Biochemist: The target is a thioredoxin domain-containing protein from a Flavobacteriales bacterium.

Target sequence: MNDRKTHPKLNYINIFLVTLHMGLPIITKIENRKQFQQYLETNPGVFVVKFGAPWCAPCKVIEDKVHDYFDAMPDNVQCANINIDECLDVYGFLKTKKMIKGIPALLAYFQGNEHYIPDEFIDGTKDEDLKHFFTAVLEEAQG

Starting minibinder sequence: GVNKAHREAVYREVAEARARGEEIDEARMREIVAEATPATYARLGLEPTDRSLPFIERFLEGMNLDVRDQ

Predicted complex (target, then binder):
Amino acid sequence: MNDRKTHPKLNYINIFLVTLHMGLPIITKIENRKQFQQYLETNPGVFVVKFGAPWCAPCKVIEDKVHDYFDAMPDNVQCANINIDECLDVYGFLKTKKMIKGIPALLAYFQGNEHYIPDEFIDGTKDEDLKHFFTAVLEEAQG
Amino acid sequence: GVNKAHREAVYREVAEARARGEEIDEARMREIVAEATPATYARLGLEPTDRSLPFIERFLEGMNLDVRDQ
């Protein structure tokens, strides 16, 4: 008779609101520095990149929180969640330029910034630093 | 916010200096950043915070590496 479309926990207004507020797909690989530069050049508002690895214990400390922040970003924030084992060219470049000290690292590039020096960054795992970082990202995304 | 305004101020001064034919070494870059920092905060009506210095230090490190690689 009825199917999942009439599920009592959802109404059509809530479905439409969730559907209309769709973020960009999270990037999981950046092949090389040329592709990284292309993301900066096509930045829809803010480009956010997290560097981590599955073997990195401090990365696990912030993994769920960063995932939640990424999921909450508007459609003019492009997020990337990068495993450094699969992104050696970009990670190595940023490390050599001292824009990253180690992992986990979060960098944000605001629209108009096409240089490798970020507008915001985090070197650690403190909750207050995550909050400050993503607040700055949201403020820029809102204009 | 302030980091974007700071970046824009520094990049403008660097571009203008280079257009005048000035070579920018690390000492000159430090002067440019040191002048732009208080000017940017004053222009925006802001005070530096605990997060300001680490950002400025990393920004300067990146600019100095840019200078060396020229």

Structural biologist: Nothing here is measured in a lab; the structures and the effect of each edit are all computed predictions.

Biochemist: How would you categorise Pro54Val in the binder: affinity-enhancing, affinity-reducing or neutral?

Structural biologist: Affinity-enhancing, by prediction. Pro54, in the binder's third helix, only grazes Phe121 on a target strand, whereas valine packs against that ring. Better hydrophobic contact probably outweighs the accompanying loss of a hydrogen bond from binder Arg51 to the backbone of target Glu128. This design becomes the current lead.

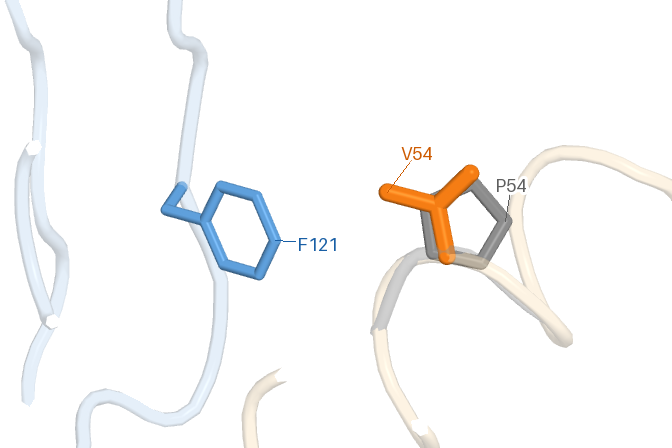
Pro54Val beside target Phe121, with the old side chain in gray, the new one in orange and target residues in blue. Each close-up shows one of several predicted models, with close polar atoms joined by dashes; some don't hold up in repeat predictions, and the text doesn't count them.

Biochemist: Is there any binding benefit from Lys4Asn?

Structural biologist: None. It's predicted to be a severe liability. Lys4, in the binder's first helix, lies against target Phe110 and forms a salt bridge with target Glu140. With asparagine, the binder has no reliable placement, so I can't describe new contacts. A short, neutral side chain presumably lacks both the reach and the charge for this site. Lys4 stays.

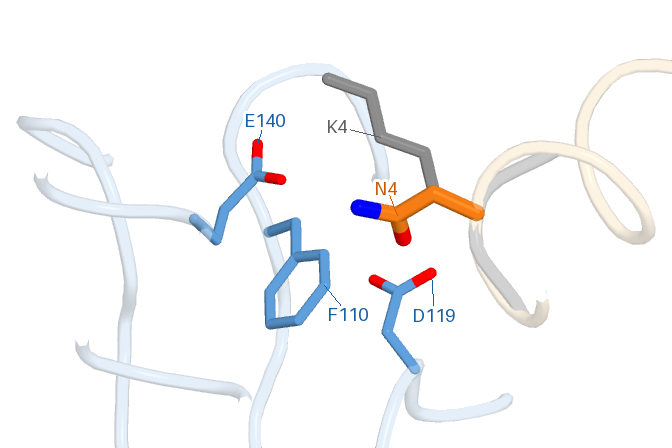
Lys4Asn laid onto the earlier design's pose, with target Phe110, Asp119 and Glu140.

Biochemist: Does binding survive Met63Phe intact?

Structural biologist: No, it's expected to weaken drastically. Met63, in the third helix, rests against Ile117 in a target loop, and the phenylalanine design yields no trustworthy bound arrangement. Both residues are hydrophobic, so my inference is that shape matters: flexible methionine can mould itself around the isoleucine where a rigid ring may not fit. Met63 remains.

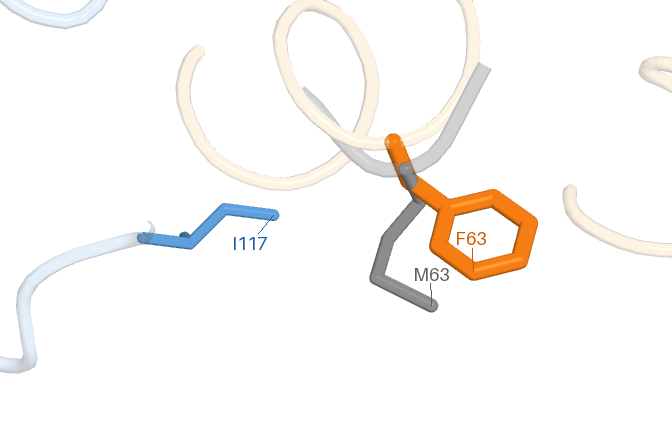
Met63Phe with target Ile117.

Biochemist: Is the Asn64Leu version a better binder than the current lead?

Structural biologist: Yes, it's the better binder in the predictions. Neither residue at this third-helix position makes a lasting contact with the target, but nearby binder Asp66 now hydrogen bonds to target Tyr116 and packs against it. Leucine favors helices more than asparagine does, so it may steady this stretch and help position Asp66. The edit joins Val54 in the current lead.

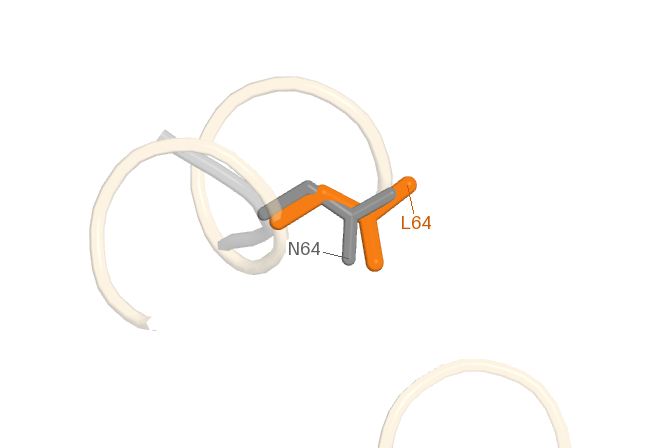
Asn64Leu, with no target residue near enough to be drawn.

Biochemist: Which category does Tyr11Phe fall into?

Structural biologist: Affinity-neutral, as modelled. Tyr11, in the first helix, hydrogen bonds to His115 in a target loop. Phenylalanine has no hydroxyl to offer, but packs against the same histidine instead. One kind of contact seems to compensate for the other, and with nothing gained, the current lead keeps tyrosine.

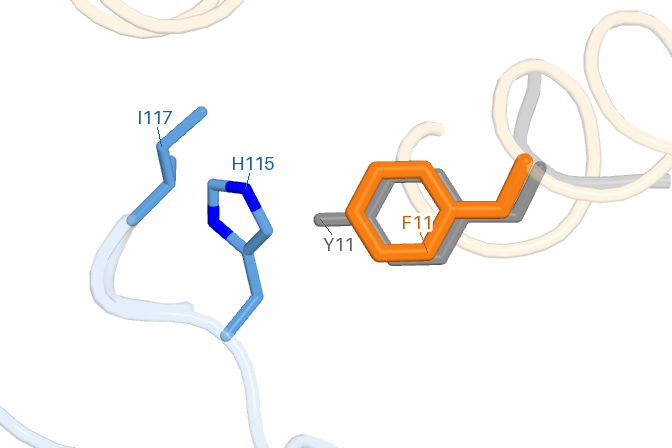
Tyr11Phe with target His115 and Ile117.

Biochemist: Does Gly62Tyr bring any binding benefit?

Structural biologist: No, it's a major predicted liability. Gly62, in the third helix, makes a backbone hydrogen bond to target Tyr116. The new tyrosine instead packs against target Lys97, Met99, Tyr116 and Ile117, and binder Phe55 and Arg58 pick up contacts with target Ile117 and Lys98, respectively.

But binder Tyr11 loses its hydrogen bond to His115, Phe55 comes away from Asp119, and Met63 leaves Ile117. The bulky ring probably disrupts a close fit that glycine allows, and the added contacts don't make up for it. Gly62 is retained.

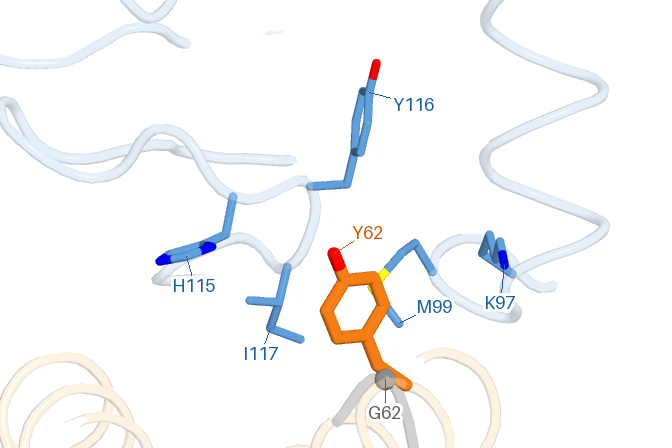
Gly62Tyr among target Lys97, Met99, His115, Tyr116 and Ile117.

Biochemist: Does binding come through Asp50Glu intact?

Structural biologist: Yes, intact, with little predicted change. Neither acid at this third-helix position engages the target consistently. Lengthening the side chain while keeping its charge apparently matters little where there is no partner, and the current lead keeps aspartate.

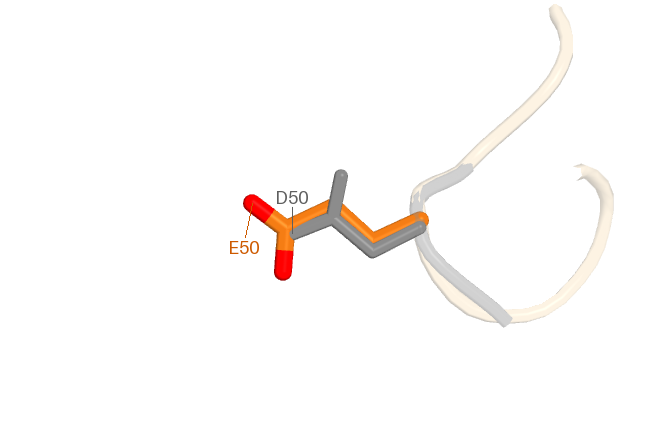
Asp50Glu, with no target residue close enough to appear.

Biochemist: Does the Arg51Thr version bind better than the current lead?

Structural biologist: No, it's predicted to be a poorer binder. Arg51 reaches from the third helix to a target helix, forming a salt bridge with Asp129 and lying against His132. Threonine is short and uncharged, and just brushes the histidine. Losing both the charge pairing and most of the packing probably explains the drop, so arginine stays.

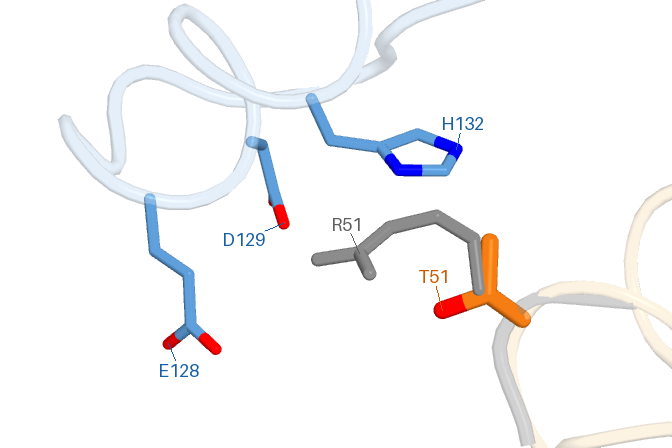
Arg51Thr with target Glu128, Asp129 and His132.

Biochemist: How would you classify Leu65Ser?

Structural biologist: Neutral for predicted affinity. Leu65, in the third helix, packs against target Lys97 and Lys98, while serine hydrogen bonds to Lys97. Lysine has a greasy stem and a polar tip, which may be why this part of the target accepts either kind of partner. Leucine remains in the current lead.

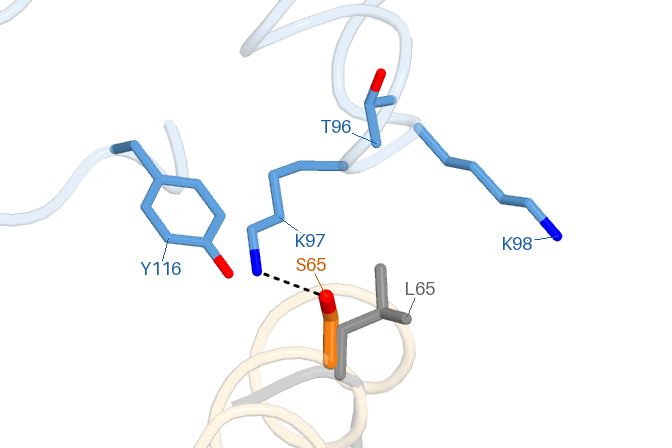
Leu65Ser with target Thr96, Lys97, Lys98 and Tyr116.

Biochemist: Any gain in binding from Lys4Gln?

Structural biologist: None. It's a liability in the predictions. Glutamine preserves the first helix's packing against target Phe110 but loses the salt bridge to target Glu140. That suggests the positive charge matters in its own right. Glutamine's extra length may explain why the setback is milder than with asparagine. Lys4 is kept.

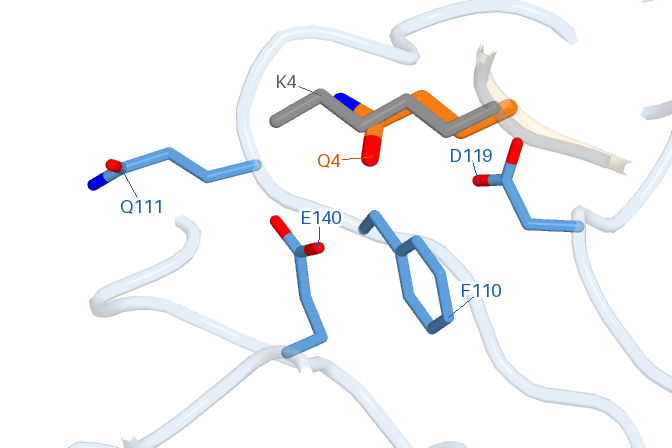
Lys4Gln with target Phe110, Gln111, Asp119 and Glu140.

Biochemist: Is binding still intact after Glu61Asn?

Structural biologist: Yes, it's expected to be about the same. In the current lead, Glu61 in the third helix makes only glancing contact with target Lys98, and asparagine has no persistent contact at all. There seems to be little to lose, and the edit isn't carried forward.

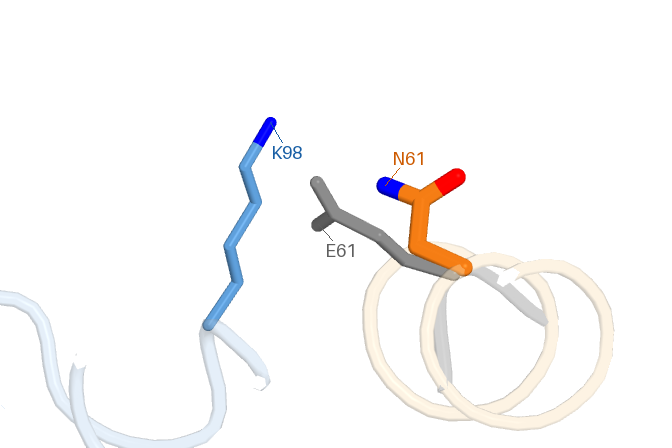
Glu61Asn near target Lys98.

Biochemist: Is the Phe59Val design a better binder than the current lead?

Structural biologist: No, it's a much poorer binder, as computed. Phe59, in the third helix, packs against target Ile117, which the smaller valine scarcely reaches. Hydrophobic character alone seems insufficient: the side chain probably has to be large enough to cover the isoleucine, which Met63 also contacts. Phe59 stays.

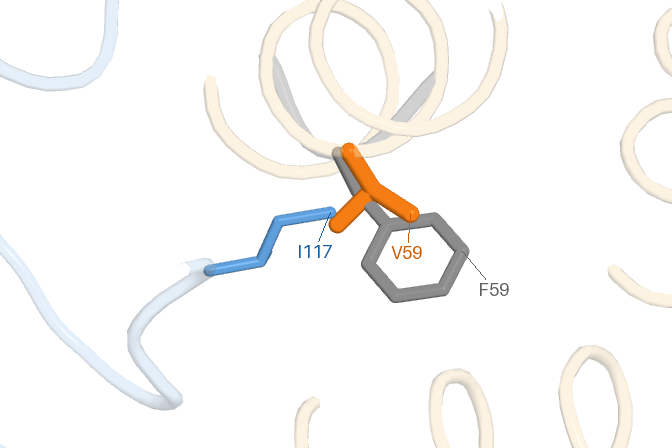
Phe59Val with target Ile117.

Biochemist: Is His6Phe enhancing, reducing or neutral for affinity?

Structural biologist: Enhancing, according to the prediction. Neither histidine nor phenylalanine at this first-helix position has a stable contact with the target, so the contacts don't explain the gain. An effect on the binder's own packing is possible, but that is conjecture. Phe6 joins Val54 and Leu64 in the current lead.

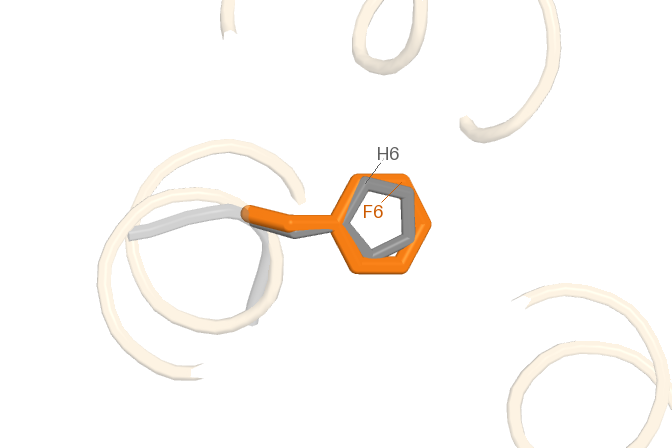
His6Phe, with no target residue within drawing distance.

Biochemist: Is any binding benefit expected from Arg51Met?

Structural biologist: None. It's a large predicted liability. In the current lead, Arg51 again hydrogen bonds to the backbone of target Glu128, besides pairing with Asp129 and packing against His132. Methionine keeps only a faint touch on the histidine. Since both short threonine and long methionine fall behind, I infer that this acidic patch wants arginine's charged, hydrogen-bonding tip, and length is no substitute. Arg51 remains.

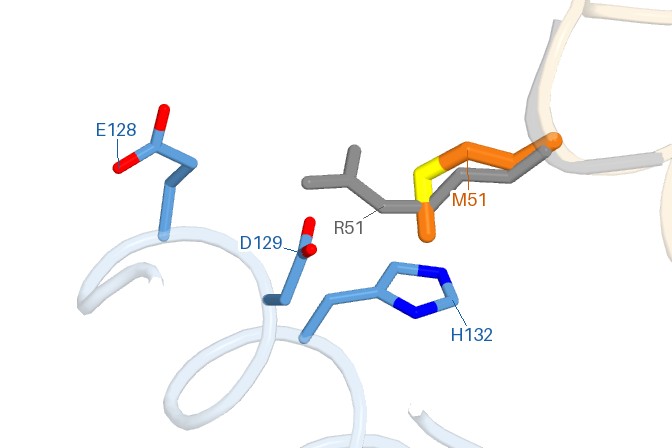
Arg51Met with target Glu128, Asp129 and His132.

Biochemist: With Phe6 now in place, does binding survive Glu61Asn?

Structural biologist: Yes, it's predicted to stay essentially intact. This time binder Glu61 packs against target Lys98 and forms a salt bridge with it, and asparagine gives up both. Pairs between flexible surface side chains often contribute little because water competes for them, which may be the case here. The current lead keeps glutamate.

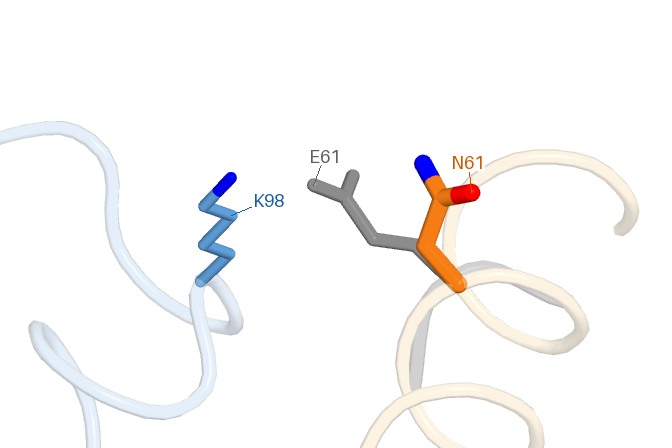
Glu61Asn in the Phe6 design, near target Lys98.

Biochemist: Does the Leu65Ile version outdo the current lead as a binder?

Structural biologist: No, they're on par in the predictions. Binder Leu65 now packs against target Lys97 alone, and isoleucine contacts both Lys97 and Lys98. Taken with the serine design, that suggests a permissive position, where touching another flexible lysine adds little. Leucine stays.

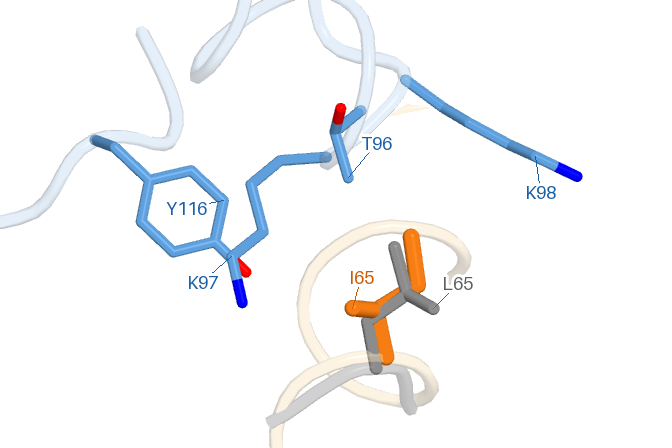
Leu65Ile with target Thr96, Lys97, Lys98 and Tyr116.

Biochemist: Which design is best overall?

Structural biologist: The one carrying Pro54Val, Asn64Leu and His6Phe. It is predicted to bind far better than the starting design, with a confidently modelled interface, although only Val54 among the new residues touches the target.

Its sequence is: GVNKAFREAVYREVAEARARGEEIDEARMREIVAEATPATYARLGLEPTDRSLVFIERFLEGMLLDVRDQ

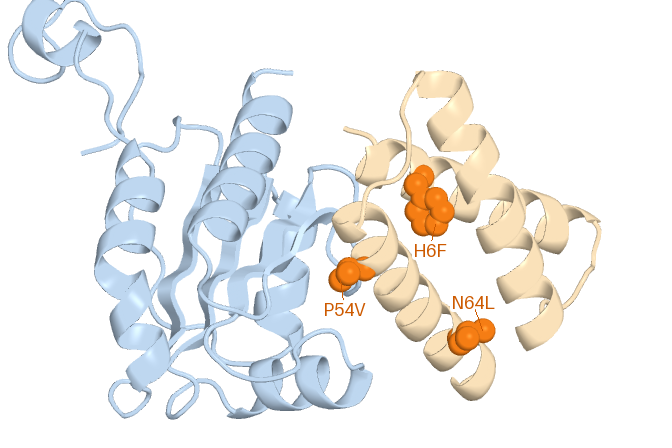
The whole final complex, with the target in pale blue, the binder in pale orange and side chains that differ from the start as orange spheres.

Biochemist: So what does this target want from a binder?

Structural biologist: The predictions favor a closely fitted hydrophobic center on the binder's third helix: large, aromatic Phe59 and flexible Met63 against target Ile117, Val54 against target Phe121, and glycine at position 62 beside target Tyr116. They also favor long, positive side chains on either flank, with binder Lys4 reaching Phe110 and Glu140, and binder Arg51 reaching Glu128, Asp129 and His132.

Binder Asn3, Arg7, Phe55 and Arg58 engage the target's stretch from Asp119 to Asp123, Asp66 bonds to its His115 and Tyr116, and Asp69 pairs with its Lys97, but no edit tests their importance. Binder positions 11, 50, 61 and 65 tolerate the alternatives tried, while hydrophobic residues at 6 and 64 appear to help indirectly.

The predictions argue against removing the positive charge at 4 or 51, shrinking Phe59, or putting an aromatic ring at 62 or 63.